# Editing a helical minibinder against HPr

The target is the phosphocarrier protein HPr from Clostridia: MIYKELVITNDDGLKAKAAASFVQVANQFDSQILIEFSNKKINAKSIMGLLSLGVKKGESIYVFANGSDEKDSVEALAELVENGFGE

The starting design is a minibinder of 92 residues: SEGDRFLRRLSPATRRLIRAEASAAFDLAIADARRRGRGSSELERLRREFPRALRRREARELRDVLRRAIRASTSPQAREMFEAMRYVLAEN

Predicted structure:
């Protein structure tokens, strides 16, 4: 099990398009992936879960991954976030 | 397409989650339409079509169902959910 803090830097935060990109990447991996924000933990593969968090620009989320590809999954999600969700 | 690849890679658990989330989005949209005094029959038909299209794993068909759902819905929450799902199934 590993985790990493990611800062959301895109203007719209984790709204429709960014949330979709996050879910799409998360679903490439077999690991269980959870997102923690404001004392909520949700399944990173859930569109509803991500949208429910209400994460805005400048806020941080914690990504937890547990599985055979946990390192690769966190690295991919970190890259997506750092790239601003492809703008 | 990226949408077709996404659908092919879905685990059974993730497919069940997508089905449940779509059902919840349609319920929100239908409740909103009824509260506003609007007809909900198109949304009710699309709610039945979505799981059928998901079983066929056809990204184009699912995108079309979602596009029509967005057009038929006035609920901001439901529209955002439908839009997010449509982006997941994008052609690009």
């Amino acid at each position: 099990m590993i985790y990493k803090e990611l800062v959301i830097t895109n203007d719209d935060g984790l709204k429709a398009k960014a949330a979709a990109s996050f879910v799409q990447v998360a679903n490439q991996f077999d690991s269980q992936i959870l997102i923690e924000f404001s004392n909520k933990k949700i399944n990173a593969k859930s569109i509803m879960g991500l949208l429910s968090l209400g994460v805005k620009k400048g806020e941080s989320i914690y990504v937890f991954a547990n599985g055979s590809d946990e390192k690769d999954s966190v690295e991919a999600l970190a890259e997506l976030v750092e790239n601003g969700f492809g703008e | 397409s990226e949408g077709d690849r996404f659908l092919r890679r879905l685990s059974p658990a993730t497919r069940r989650l997508i089905r449940a989330e779509a059902s919840a989005a349609f319920d929100l949209a239908i409740a909103d339409a009824r509260r506003r005094g609007r007809g909900s029959s198109e949304l009710e038909r699309l709610r039945r079509e979505f799981p059928r299209a998901l079983r066929r794993r056809e990204a184009r068909e699912l995108r079309d169902v979602l596009r029509r759902a967005i057009r038929a819905s006035t609920s901001p929450q439901a529209r955002e959910m439908f839009e997010a799902m449509r982006y997941v199934l994008a052609e690009n």

The site on HPr is mostly helical. One stretch supplies Ala16, Lys17, Ala20, Val23, Gln24, Asn27 and Gln28, and another supplies Ile47, Met48, Gly49 and Leu51. The target's strand residue Asn43 and loop residues Lys15, Lys45 and Ser46 complete a surface that mixes hydrophobic side chains with polar groups.

All structures here are computer models, and every effect on binding is predicted from them rather than measured. Each mutant is compared with the baseline, meaning the best design so far. At first that is the starting design, which cannot be placed on HPr with confidence.

## 1. Glu80Tyr and Glu83Asp

Two glutamates in binder helix 5 change, one to an aromatic residue and one to a shorter acid. Neither has contacts we can assign. Predicted binding is probably indistinguishable from the baseline's. The mutant has no reliable placement either, and the edits are left behind.

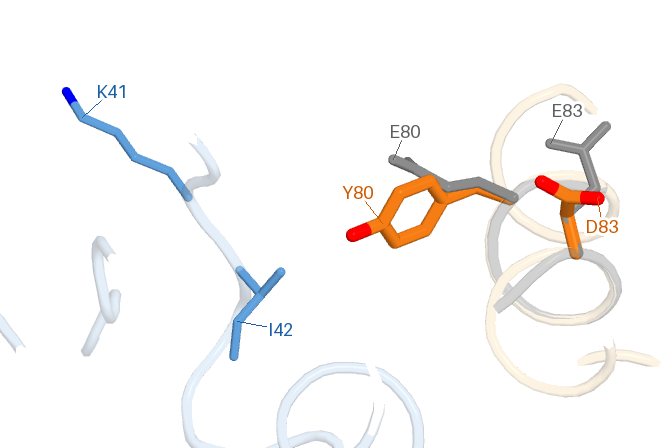
Glu80Tyr and Glu83Asp near target Lys41 and Ile42, with the old binder laid onto the new pose, old side chains in gray, new ones in orange and target residues in blue. Throughout, dashed lines are the polar contacts of just the one model drawn; some don't hold up in repeat predictions, and the text doesn't count them.

## 2. Tyr87Trp

This edit enlarges an aromatic side chain in binder helix 5, where the tyrosine's partners are undefined. With tryptophan, modelled binding suffers. The complex remains too uncertain to show why, and the binder keeps Tyr87.

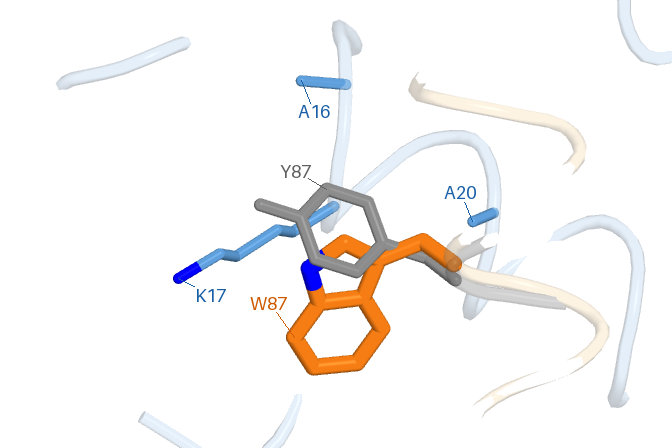
Tyr87Trp with target Ala16, Lys17 and Ala20.

## 3. Ala13Leu and Glu21Asp

Binder helix 2 receives a larger hydrophobic residue and a shorter acid, at positions with no established contacts. The computed result is essentially unaltered binding.

This mutant does, however, take up a definite position. Its Asp21 hydrogen-bonds to target Ser46 and the backbone of Ile47, and lies against Ser46 and Met48, while its Leu13 finds no lasting partner. These plausible contacts bring no predicted advantage, so neither edit is kept.

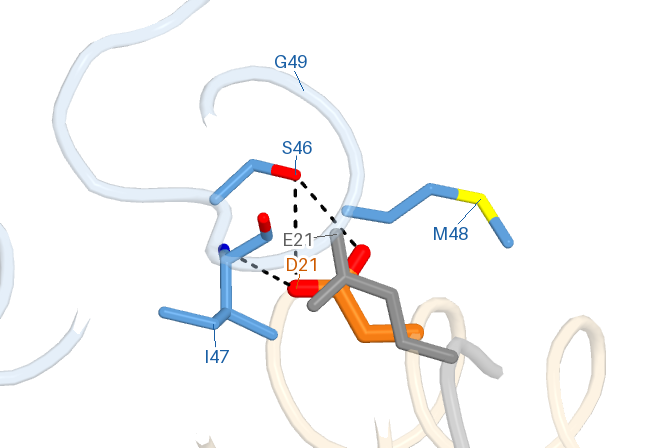
Glu21Asp with target Ser46, Ile47, Met48 and Gly49.

## 4. Glu21Met and Glu80Trp

Two binder acids, in helices 2 and 5, become hydrophobic. The baseline gives no dependable picture of what either touches. The prediction flags this pair as probably looser than the baseline. The mutant's placement is also unresolved, and the loss cannot be assigned to one edit. Both are dropped.

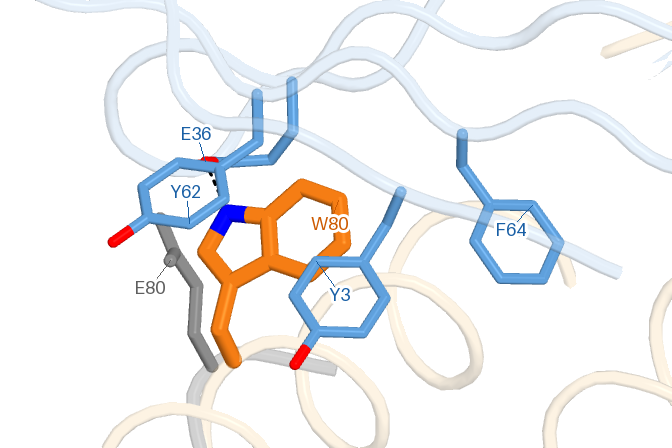
Glu80Trp near target Tyr3, Glu36, Tyr62 and Phe64, with the old binder laid onto the new pose.

## 5. Leu17Lys

A leucine in binder helix 2, with no assignable partners, becomes a flexible, positively charged lysine. Binding is predicted to suffer. Losing hydrophobic surface could be the cost, but there is no trustworthy complex in which to check that. The leucine stays.

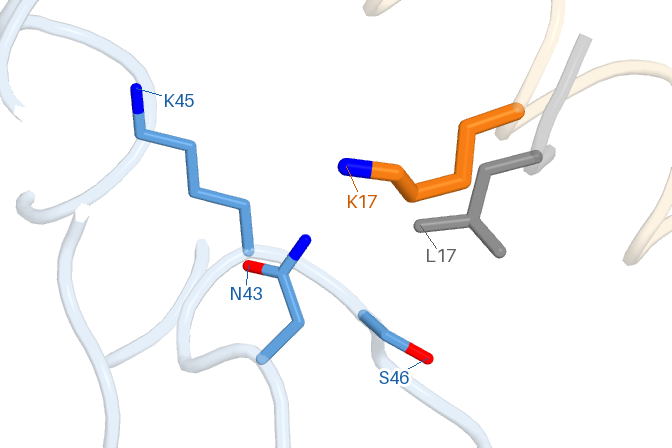
Leu17Lys with target Asn43, Lys45 and Ser46.

## 6. Phe6Trp

In binder helix 1, a phenylalanine whose contacts are uncertain gives way to the bulkier tryptophan. Computed binding to the target is weaker. No clear binding mode emerges to explain the result, and the phenylalanine is retained.

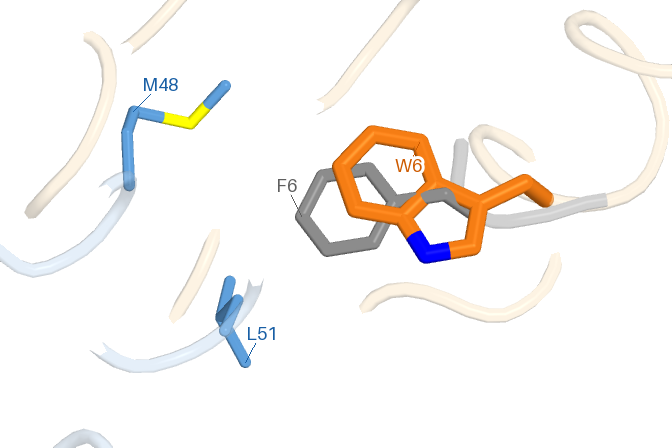
Phe6Trp near target Met48 and Leu51, with the old binder laid onto the new pose.

## 7. Glu21His

The binder's Glu21, still without defined partners in the baseline, trades its carboxylate for an imidazole ring. The prediction is that this mutant is probably looser than the baseline. Its position on HPr is unsettled, so the lost negative charge is only a possible cause. The edit is discarded.

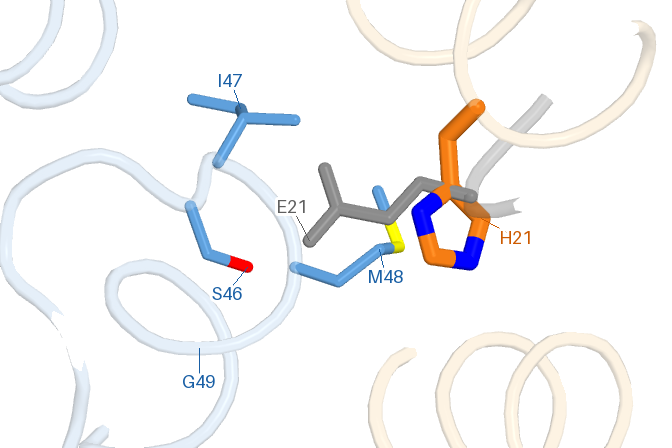
Glu21His with target Ser46, Ile47, Met48 and Gly49.

## 8. Glu21Asn

The same glutamate becomes asparagine, which is shorter and neutral but can still form hydrogen bonds. With this amide, predicted binding suffers. There are no reliable contacts to inspect, though the result suggests that polarity alone is not enough here. The baseline stands.

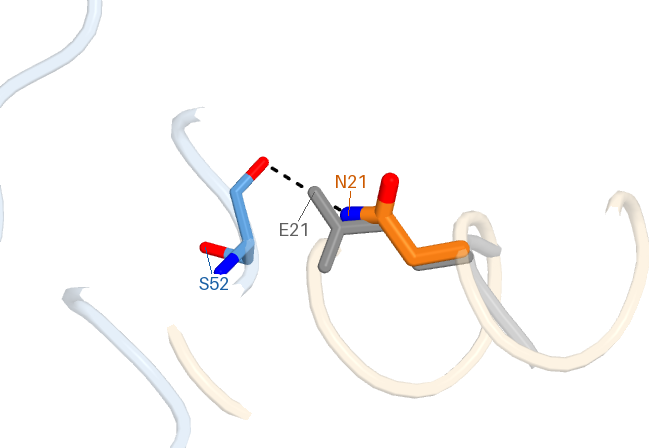
Glu21Asn near target Ser52, with the old binder laid onto the new pose.

## 9. Glu21Ile

Now the binder's Glu21 becomes a branched hydrocarbon. The calculation gives weaker binding, again without a dependable placement, and the edit is dropped. Histidine, asparagine and isoleucine each do worse than glutamate, which hints that this position favors an acid.

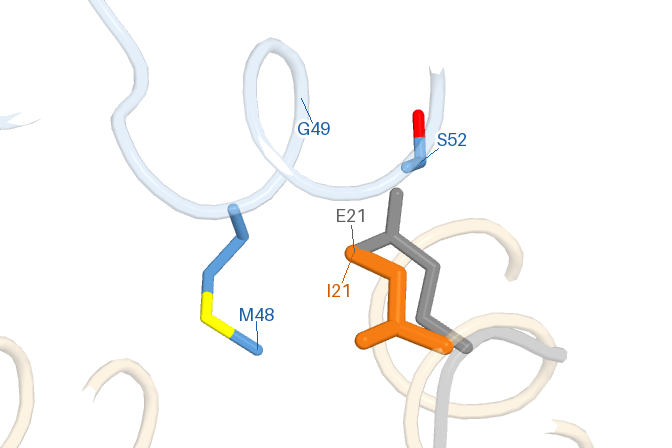
Glu21Ile near target Met48, Gly49 and Ser52, with the old binder laid onto the new pose.

## 10. Thr14Gln

Near the start of binder helix 2, a short, branched threonine with no assignable contacts becomes a longer amide. This mutant is predicted to be probably tighter than the baseline.

The binder now has a well-defined position, with its Gln14 hydrogen-bonding to both the side chain and the backbone of target Asn27. Glutamine can donate and accept hydrogen bonds farther from the helix than threonine can, which may help fix the binder's orientation. Thr14Gln is carried forward as the new baseline.

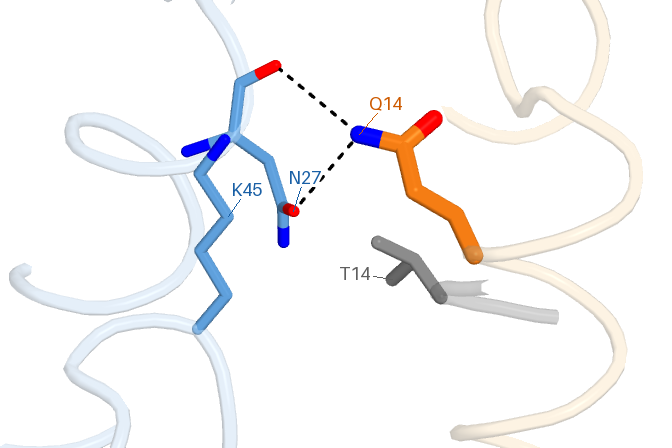
Thr14Gln with target Asn27 and Lys45.

## 11. Val88Leu

In the new baseline, Val88 of binder helix 5 rests against target Ala20, Gln24 and Ile47, and its backbone hydrogen-bonds to that Gln24. Leucine adds a carbon and moves the branch outward. Modelled binding improves greatly.

The binder's Leu88 keeps those packing partners and also reaches target Val23, although the backbone hydrogen bond is gone. One turn away, binder Ala84 gains contact with target Ile47. The likely explanation is that leucine fills the hydrophobic space between the target's helices more completely, outweighing the lost bond. The edit joins the baseline.

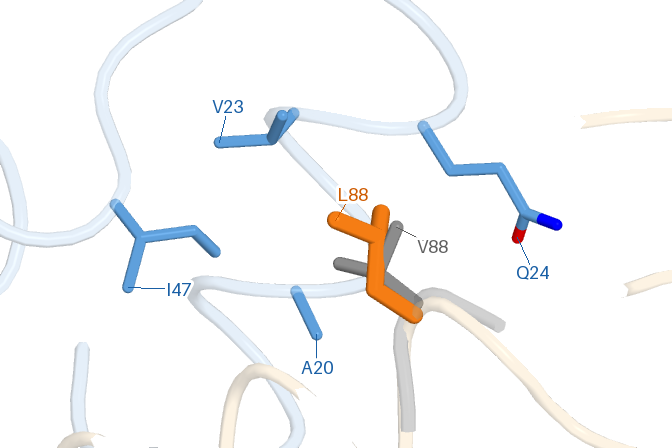
Val88Leu with target Ala20, Val23, Gln24 and Ile47.

## 12. Glu2Ala and Leu10Ile

These edits remove an acid from binder helix 1 and shift a side-chain branch in the following loop. Neither original residue touches HPr consistently. Computed binding for the pair is tighter.

The binder's Ile10 now lies against target Asn27, while its Ala2 only grazes target Gln24. Binder Gln14 also rearranges, exchanging its hydrogen bond to the side chain of target Asn27 for packing there, and bonding to the backbone of target Lys45. A better fit around that asparagine may explain the gain, but neither edit is tested alone. Both enter the baseline.

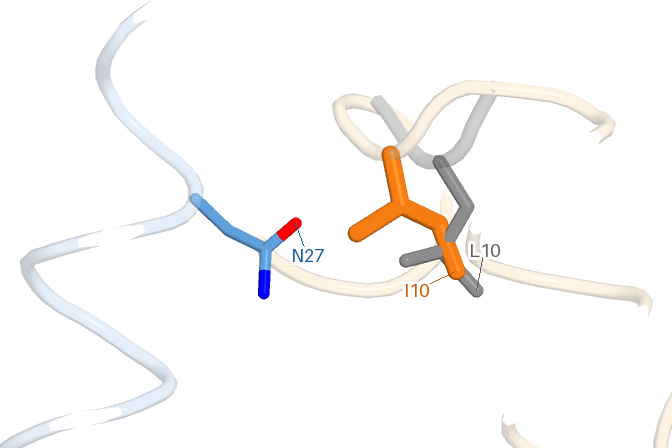
Leu10Ile with target Asn27.

## 13. Leu17Gln and Glu21Asp

Both edits lie in binder helix 2. In the baseline, its Leu17 rests on target Ser46. Its Glu21 hydrogen-bonds to target Ser46 and the backbones of Ile47 and Met48, and packs against Ser46 and Met48. Backbone NH groups at the start of a helix, as here, are natural partners for a carboxylate. The prediction flags the double mutant as probably looser than the baseline.

The new Asp21 keeps the hydrogen bonds but stops packing against target Ser46, which the new Gln17 both touches and bonds to. Binder Gln14 gains packing with target Lys45, while binder Met81 loses target Ile47. Poorer hydrophobic packing may be the cost, and either edit could contribute. Neither is kept.

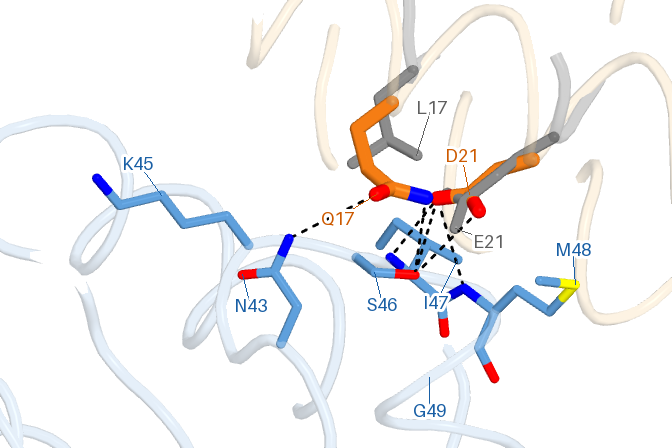
Leu17Gln and Glu21Asp with target Asn43, Lys45, Ser46, Ile47 and Met48.

## 14. Glu21Asp and Glu58Asp

Two binder glutamates are shortened: Glu21, which holds the target's Ser46 to Met48 segment, and Glu58, a loop residue with no regular contact. Binding is expected to suffer.

The binder's Asp58 stays out of the interface, and its Asp21 preserves the hydrogen bonds while losing packing against target Ser46. Binder Leu17 picks up target Lys45, but binder Met81 again parts from target Ile47. Perhaps the shorter acid reaches its partners only by shifting the binder, although an effect of the loop edit cannot be excluded. The baseline is unchanged.

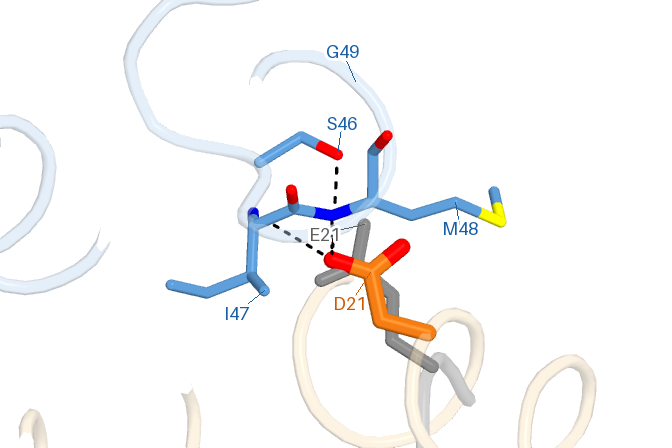
Glu21Asp beside target Ser46, Ile47, Met48 and Gly49.

## 15. Leu17Gln

Here the binder leucine that rests on target Ser46 becomes glutamine with no accompanying edit. The computed outcome is weaker binding.

The new Gln17 still touches target Ser46 and adds hydrogen bonds to target Asn43 and the backbone of Lys45, so the contacts alone do not explain the loss. Such bonds may fail to repay the cost of taking an amide out of water. A preference for a nonpolar residue would also fit the earlier lysine result. Leucine stays.

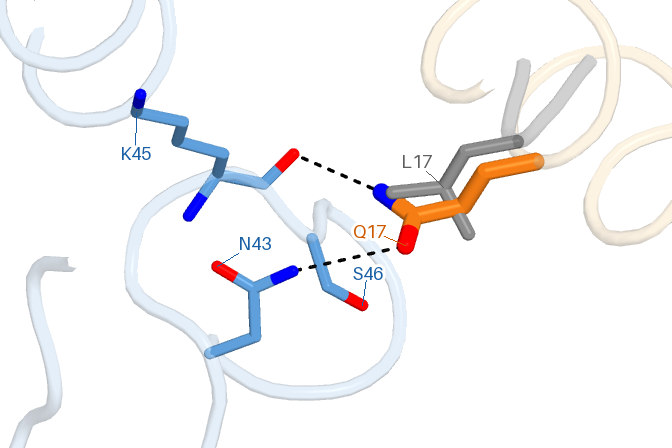
Leu17Gln with target Asn43, Lys45 and Ser46.

## 16. Ala24Glu

Ala24 in binder helix 2, which only brushes target Met48, becomes a much longer, charged residue. By prediction, the mutant is probably indistinguishable from the baseline. The glutamate does pack against that methionine, but the added contact apparently offers little net benefit. The edit is not adopted.

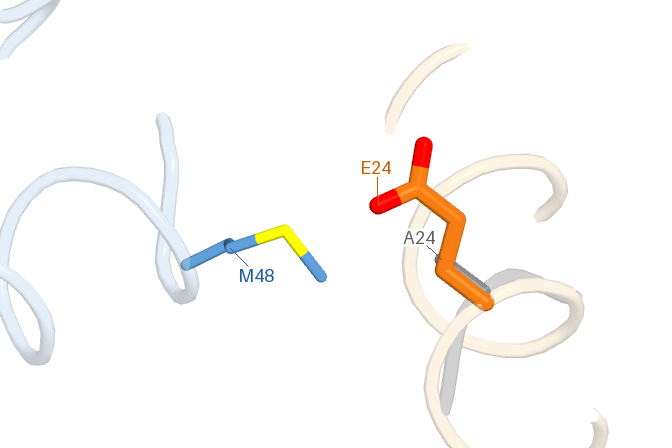
Ala24Glu with target Met48.

## 17. Glu21Asp and Met85Leu

The acid facing target Ser46 to Met48 is shortened, and Met85 of binder helix 5, in marginal contact with target Ile47, becomes leucine. For this combination, modelled binding suffers.

The new Leu85 remains marginal, and Asp21 in the binder lacks the bond to the backbone of target Met48. Binder Leu17 moves from target Ser46 to Lys45, and binder Met81 and Leu88 both lose target Ile47. That loosened packing is a plausible cause, though the two edits' shares cannot be separated. Both are dropped.

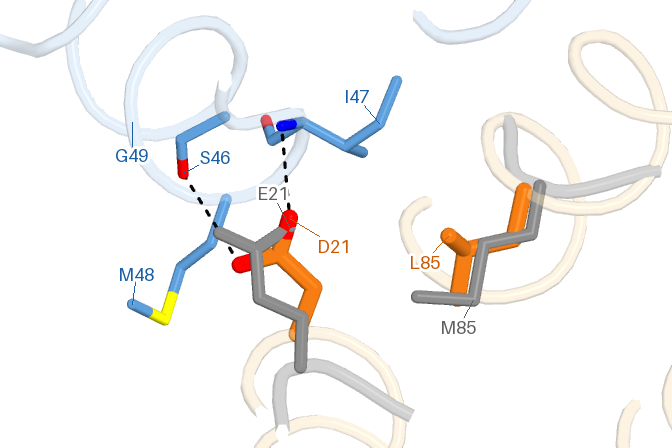
Glu21Asp and Met85Leu with target Ser46, Ile47, Met48 and Gly49.

## 18. Glu21Asp and Leu28Val

The same shortening of the acid at target Ser46 is paired with trimming Leu28, farther along binder helix 2 and without a stable target partner. The calculation gives weaker binding.

The binder's Asp21 makes all of glutamate's hydrogen bonds and packs against target Ser46, Ile47 and Met48, while its Val28 stays uninvolved. Binder Gln14 bonds to target Asn27 in place of Lys45, which binder Leu17 now touches. Binder Met81 and Leu88 again lose target Ile47, and the edits are not kept.

Every Glu21Asp mutant of this baseline loses that Met81 contact, which suggests that the acid's length matters for packing elsewhere. Aspartate is never tested alone, however, and it came with no predicted penalty in mutant 3, perhaps because the starting design had no settled packing to disturb.

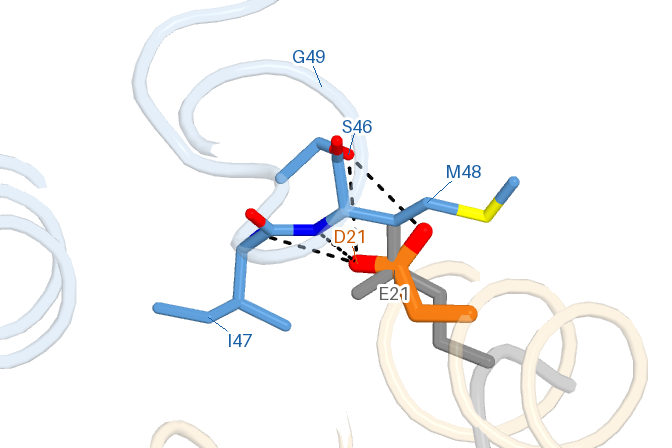
Glu21Asp alongside target Ser46, Ile47, Met48 and Gly49.

## 19. Leu88Glu

The binder's Leu88, which sits among target Ala20, Val23, Gln24 and Ile47, becomes glutamate. The prediction marks this mutant as probably far looser than the baseline.

The binder can no longer be placed reliably. Most likely a carboxylate is too costly to bury in this largely nonpolar patch, which fits the predicted preference for leucine over the smaller valine. The edit is rejected.

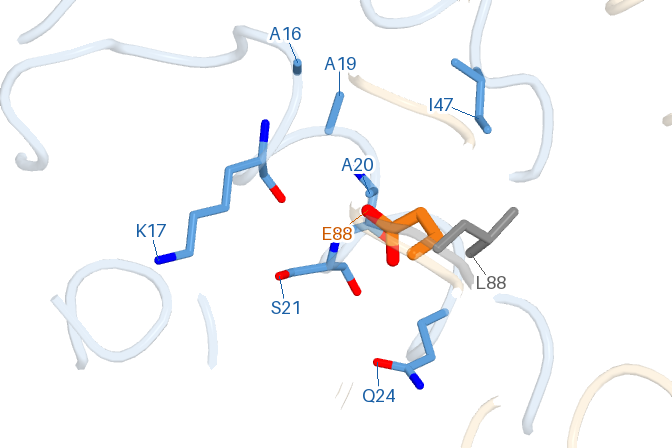
Leu88Glu near target Ala16, Ala20, Gln24 and Ile47, with the mutant laid onto the earlier design's pose.

## The final design

The best design overall is mutant 12: SAGDRFLRRISPAQRRLIRAEASAAFDLAIADARRRGRGSSELERLRREFPRALRRREARELRDVLRRAIRASTSPQAREMFEAMRYLLAEN

It carries Glu2Ala, Leu10Ile, Thr14Gln and Val88Leu. Its predicted binding is far better than the starting design's, and its interface is modelled with confidence.

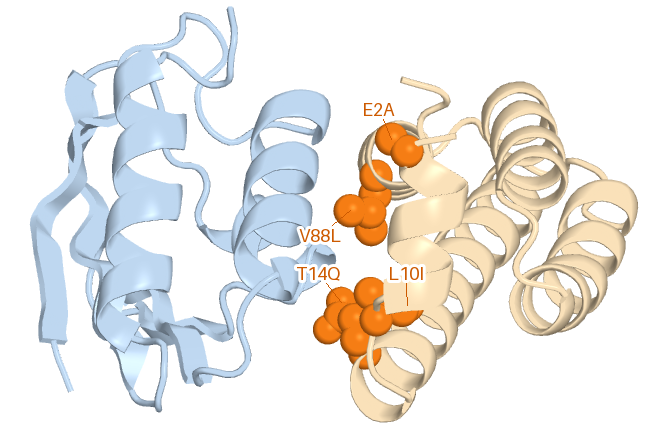
The whole final complex, with the target in pale blue, the binder in pale orange and the side chains that differ from the start as orange spheres.

## What HPr wants from a binder

The predictions favor hydrophobic packing around target Ile47. The clearest preference is for leucine at binder position 88, where it also reaches target Ala20, Val23 and Gln24. On the same helix, binder Met81 covers target Ile47, Met48 and Leu51, and binder Ala84 meets target Ala16 and Ile47. Binder Tyr87 lies against target Ala16 and Lys17, and binder Glu80 bonds to the backbone of that alanine.

Along binder helix 2, they favor glutamine at 14 to reach target Asn27 and the Lys45 backbone, leucine at 17 against target Ser46, and glutamate at 21 to bond with target Ser46 and the backbones of Ile47 and Met48. The binder's Phe6 and Ile10 add packing at target Asn27, though the isoleucine's benefit is seen only together with Glu2Ala. Binder Arg9, never edited, bonds to the backbone of target Gln28.

The predictions argue most strongly against an acid at binder position 88. They also disfavor lysine or glutamine at 17 and, less certainly, shortening the acid at 21. In the poorly placed starting design, they disfavor neutral residues at 21 and tryptophan at 6 or 87. Extra contacts do not assure a predicted gain, and the favored design makes its hydrogen bonds while keeping target Ile47 well packed.